The target was a YtkA-like domain-containing protein.

Target sequence: MKALALLLCAAGILIFQEREGNFVIRFEPKAVLQANAPIPFQITVQDALQKPLIQATVSLQIETADHKDVRVYKAPAIGDGTYMAKPVFPVSGEWNVYVEVHRGGAMTGRTMQFNIPESAAP

Starting nanobody, numbered sequentially along the chain: QVQLQESGGGLVQAGGSLRLSCAASGTIYGIVMTGWYRQAPGKEREFVATISRVGITNYADSVKGRFTISRDNAKNTVYLQMNSLKPEDTAVYYCAVSYNYNGRPDYWGQGTQVTVSS

Nothing was assayed; all structures and effects on binding were predicted by a model.

## Variant 1: S52P

Binder S52, in CDR2, hydrogen-bonded to target E100. Predicted binding after S52P was greatly reduced. No reliable pose emerged; proline lacks serine's hydroxyl and may also have strained the loop.

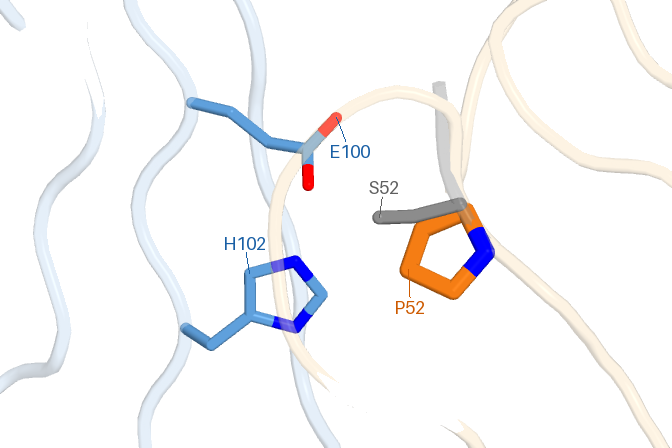
S52P on the earlier pose near target E100 and H102, with the old side chain gray, the new orange and target residues blue. Only one of the repeated predictions is pictured each time, with dashes for its possible hydrogen bonds; the text goes by what most predictions agree on, which may be fewer bonds.

## Variant 2: S52H

Histidine replaced the same serine facing target E100. S52H probably impaired binding severely, according to the model. The binder could not be placed confidently, suggesting that the ring was too bulky here.

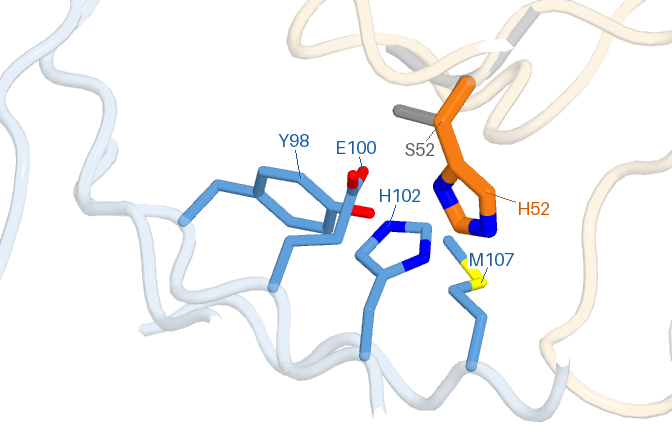
S52H on the earlier pose near target Y98, E100 and H102.

## Variant 3: V32L+R53L+I56Y+Y101L

Binder V32 touched target Y98 and M107, R53 engaged E63 and Y98, I56 met H102, and Y101 grazed M107. Together, the replacements pushed predicted binding sharply downward. In a shifted pose, binder Y56 and L101 gained contacts, but L32 only grazed target Y98 and L53 lost the E63 salt bridge. No single cause was isolated.

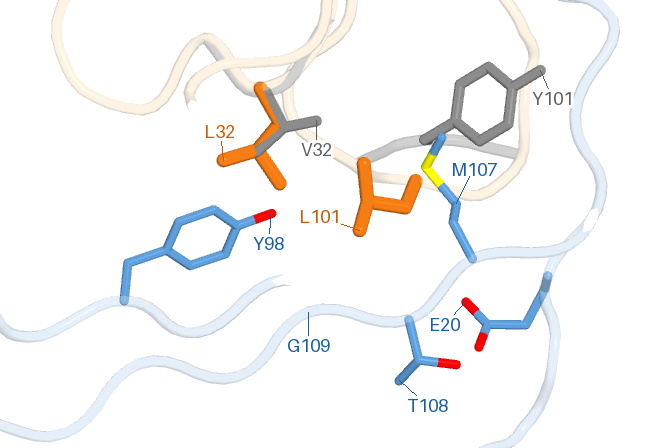
Y101L and V32L near target Y98, M107 and T108.

## Variant 4: R53G

Binder R53 formed a salt bridge with target E63 and lay against Y98. R53G was predicted to bind about as well as the working design. The binder shifted, and its G53 and V54 backbones hydrogen-bonded to target E100, perhaps offsetting the lost side chain.

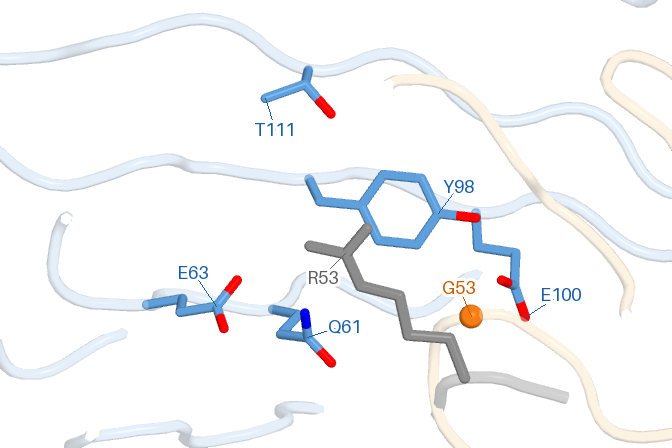
R53G near target E63, Y98 and E100.

## Variant 5: V32I

Binder V32, in CDR1, rested against target Y98 and M107. V32I stabilized the modelled complex and entered the working design. Isoleucine kept both contacts, while binder V54 and N102 gained hydrogen bonds to target E100 and G105, respectively. The extra carbon may have filled this hydrophobic patch better.

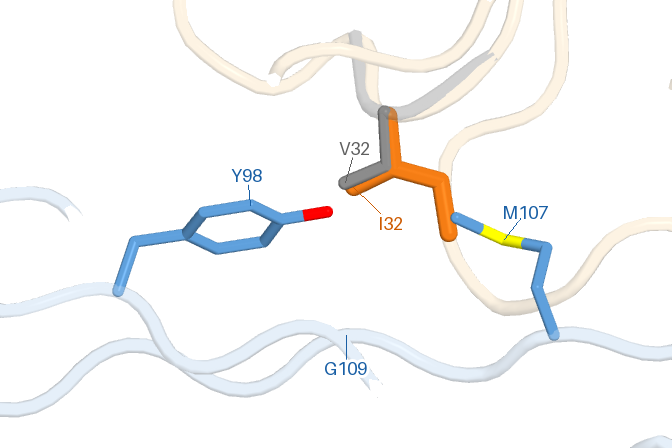
V32I near target Y98 and M107.

## Variant 6: N100L

Binder N100, in CDR3, only brushed target T108 and G109. After N100L, the binder was predicted to hold on more loosely than the working design. Leucine found no lasting partner, and binder I32, R53 and V54 each lost a contact, suggesting an indirect effect on loop placement.

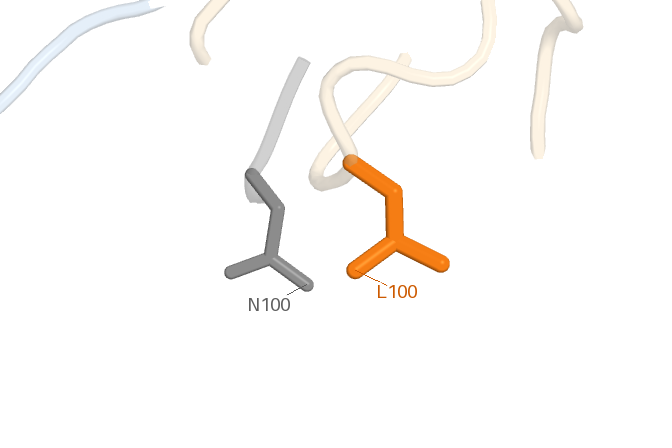
N100L, with no target residue close enough to draw.

## Variant 7: R53K

Binder R53 paired with target E63, touched Y98 and bonded through its backbone to E100. Predicted binding after R53K was essentially unchanged, and arginine stayed. Lysine lost the salt bridge but kept the other contacts and added target Q61, suggesting that the bridge was dispensable here.

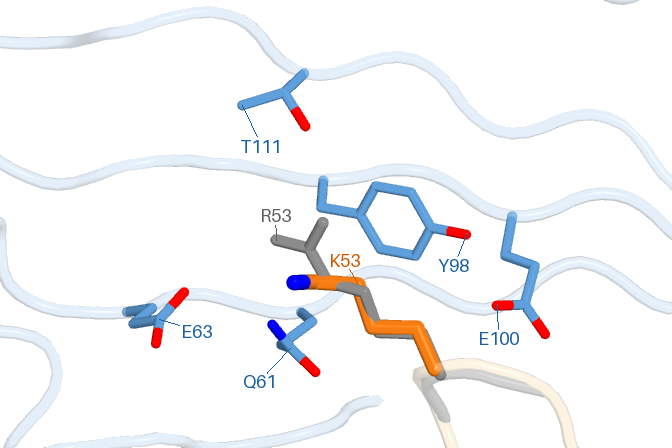
R53K near target Q61, E63 and Y98.

## Variant 8: Y29W+I32L+S52L+Y101R

Binder Y29 touched target H67, I32 met Y98 and M107, S52 bonded to E100, and Y101 lay against G21, N22 and T108. The combination was predicted to impair binding severely. No dependable pose remained. That echoed the earlier bulky or rigid replacements of S52, although the other changes may have contributed.

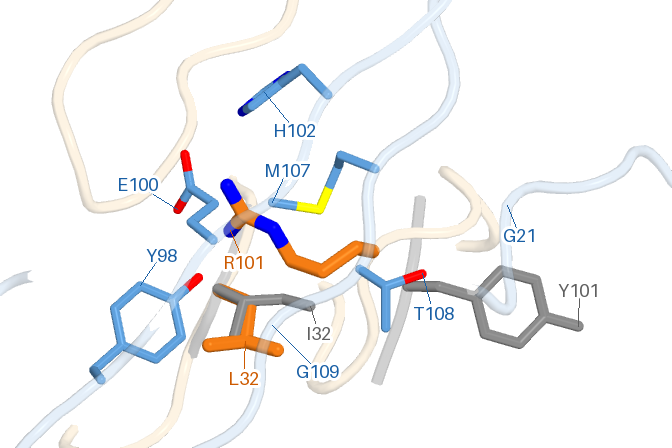
Y101R and I32L on the earlier pose near target G21, Y98 and M107.

## Variant 9: Y29M+S52G+Y101S+N102H

Binder Y29, S52 and Y101 had those same partners, while N102 engaged target G105, A106 and M107. These replacements drove computed binding far downward. The pose moved, with binder S101 bonding to target G109 and H102 to target N22 and T108. Binder G52 scarcely reached target E100, making the missing hydroxyl one possible cause.

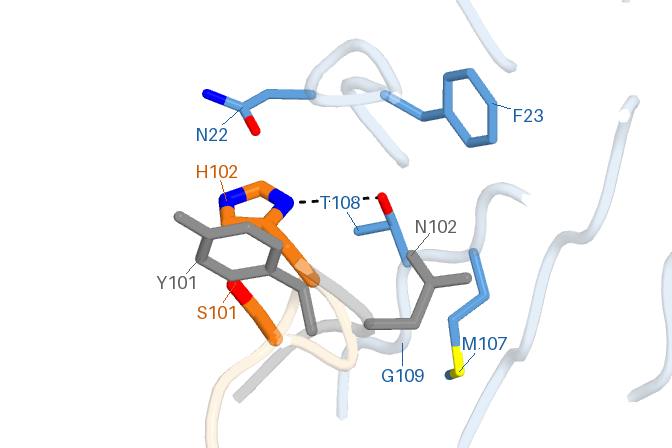
N102H and Y101S near target N22, T108 and G109.

## Variant 10: N102M

Binder N102, in CDR3, hydrogen-bonded to the backbone of target G105 and M107. N102M made a weaker predicted binder than the working design. Methionine settled against target G21 in a shifted pose, probably because it could not reproduce the amide's hydrogen bonds.

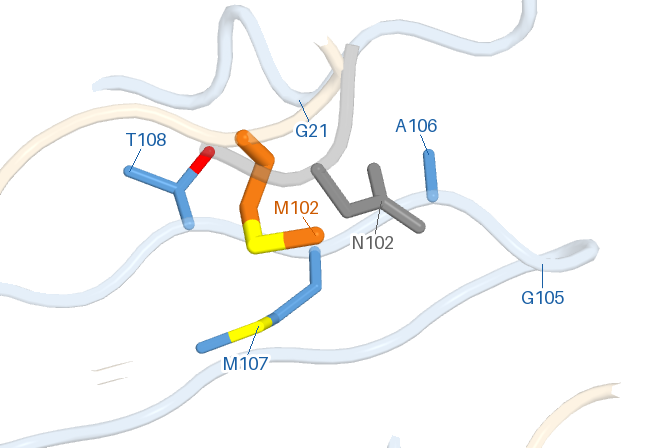
N102M near target G21, G105 and M107.

## Variant 11: M33Q+R53K+N58S+Y101H

Binder M33 touched target M107, R53 engaged E63, Y98 and E100, N58 grazed G105, and Y101 met G21, N22 and T108. The set stabilized the predicted complex and was carried into the working design.

The binder shifted: S58 hydrogen-bonded to target R19, H101 paired backbones with G109, and K53 held E63 and Y98, while Q33 made little contact. Binder Y37 now met target F16, and binder F47 and T50 reached R19. This broader interface, drawing in the framework, probably outweighed a few lost contacts, but no replacement could be credited alone.

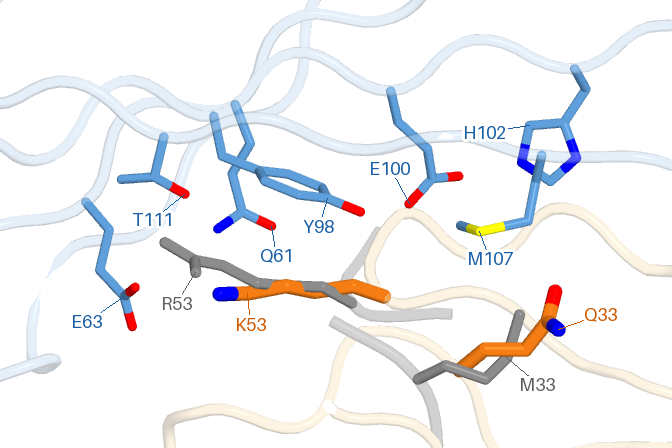
R53K and M33Q near target E63, Y98 and M107.

## Variant 12: G30R+S58N+H101Y+N102S

Binder G30 had no stable partner, S58 bonded to target R19, H101 to G109, and N102 touched E20. With these replacements, the modelled hold was far looser than the working design's. Binder R30 found no partner, N58 and Y101 returned toward their former sites, and S102 bonded to target M107. Lost contacts with target F16, R19 and E63 suggested that the broader interface had partly come undone.

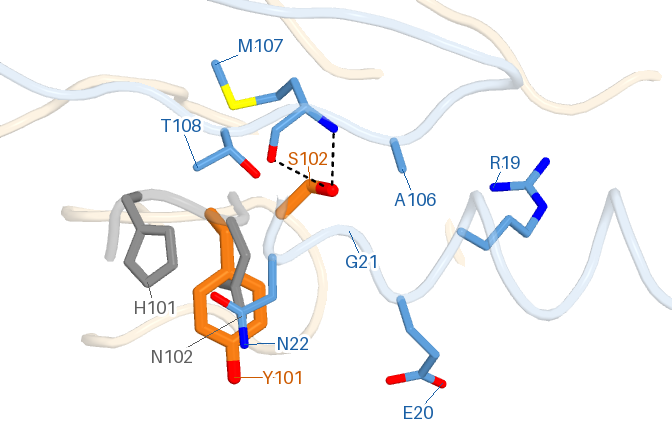
N102S and H101Y near target N22, M107 and T108.

## Variant 13: I32Q

Binder I32 lay against target Y98 and M107. Predicted binding after I32Q was reduced. Glutamine kept only Y98, and contacts with target F16 and R19 were lost elsewhere. A polar amide probably suited the hydrophobic patch less well.

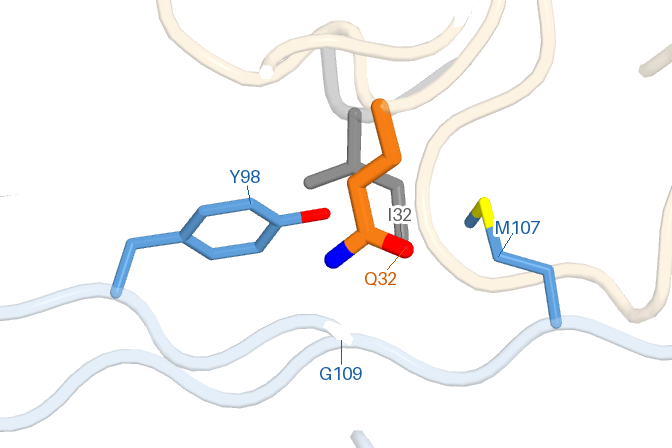
I32Q near target Y98 and M107.

## Variant 14: Q33Y+K53R+S58D+R104E

Binder Q33 grazed target H102 and M107, K53 engaged E63 and Y98, S58 bonded to R19, and R104 touched I13 and paired with E20. The model indicated that this set greatly impaired binding. Binder D58 gained a salt bridge to target R19, but E104 had no lasting contact. Repulsion from target E20 was a plausible contributor, though untested alone.

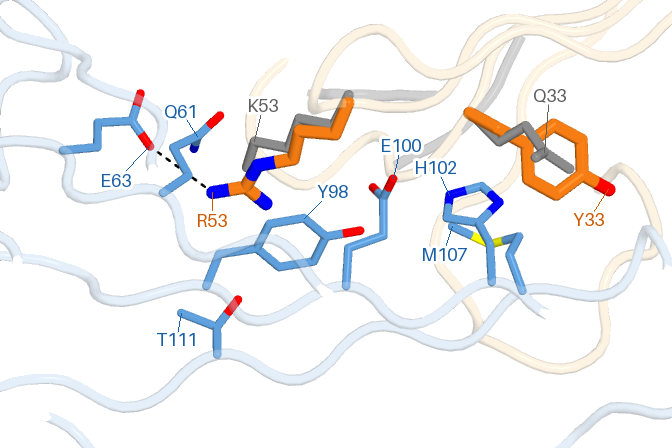
K53R and Q33Y near target E63, Y98 and M107.

## Variant 15: Y29L

Binder Y29, in CDR1, leaned on target H67. Y29L sent predicted binding steeply downward. Leucine still touched H67 and backbone bonds to target E100 appeared, but binder T50 and S58 lost their bonds to target R19. The aromatic ring may have helped orient the whole binder.

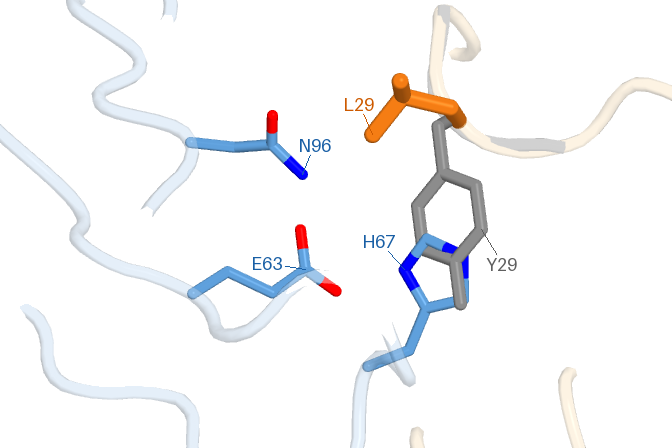
Y29L near target E63, H67 and N96.

## Variant 16: H101F

Binder H101, in CDR3, shared a backbone hydrogen bond with target G109. H101F was a weaker predicted binder than the working design. Phenylalanine kept that bond and added target T108, but binder T50 lost its bond to R19 and K53 its bridge to E63. The larger ring may have unsettled those distant contacts.

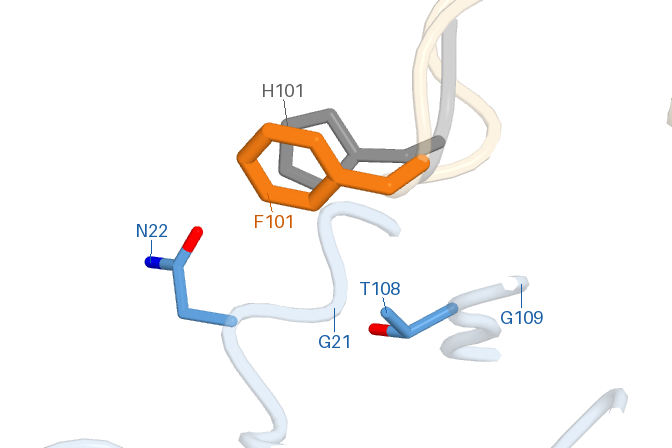
H101F near target T108 and G109.

## Variant 17: H101Y

Tyrosine replaced the same histidine beside target G109. H101Y destabilized the computed complex. The backbone bond survived and the ring met target T108 and G109, but contacts with F16, R19 and E20 were lost. As with phenylalanine, local packing seemed to come at the expense of the wider interface.

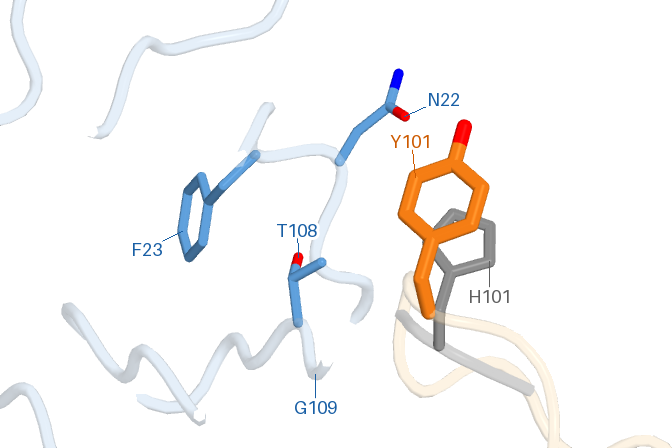
H101Y near target N22, T108 and G109.

## Variant 18: I32F+I56L+S58R+N102R

Binder I32 touched target Y98 and M107, I56 met H102, S58 bonded to R19, and N102 touched E20. After these replacements, the binder was expected to hold on far more loosely than the working design. Binder L56 and R102 added contacts, but F32 lost target M107 and R58 turned to G105. Crowding at position 32 or repulsion from target R19 might have explained the further losses at F16 and R19.

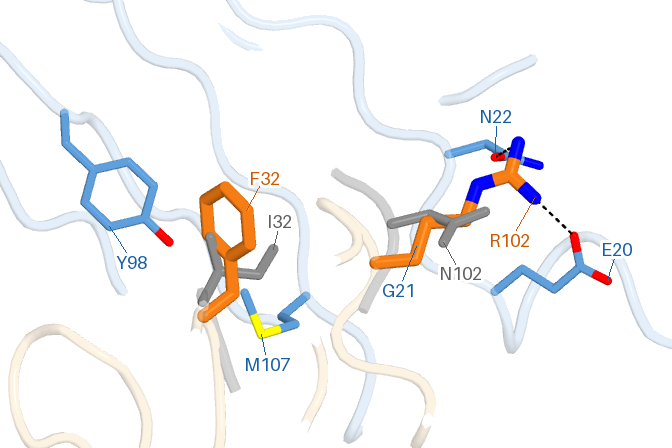
N102R and I32F near target E20, N22 and Y98.

## What the predictions favored

The best design was variant 11, carrying V32I+M33Q+R53K+N58S+Y101H, with far better predicted binding than the start.

Final sequence: QVQLQESGGGLVQAGGSLRLSCAASGTIYGIIQTGWYRQAPGKEREFVATISKVGITSYADSVKGRFTISRDNAKNTVYLQMNSLKPEDTAVYYCAVSYNHNGRPDYWGQGTQVTVSS

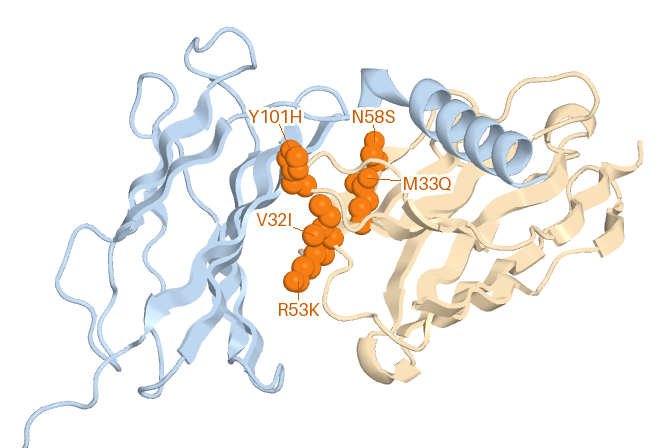
The final complex, with the target pale blue, the binder pale orange and side chains differing from the start as orange spheres.

In CDR1, the predictions favored aromatic Y29 against target H67 and branched, hydrophobic I32 against Y98 and M107. In CDR2, they favored a small hydroxyl at S52 for target E100, with hydrophobic V54 and I56 packing on the neighboring strands. Position 53 was more tolerant: lysine and glycine each matched arginine in earlier designs.

The best model also engaged target F16 through framework Y37, R45, F47 and W108, and target R19 through F47 and the small polar T50 and S58. In CDR3, histidine at 101 was preferred to larger aromatics beside target G109, and positive R104 paired with target E20. Support for S58 and R104 came only from combined replacements.

The predictions disfavored bulk or proline at binder position 52, leucine at 29 or 100, glutamine at 32 and, in the earlier pose, methionine at 102. New local contacts did not compensate in variants that gave up contacts with target F16 or R19.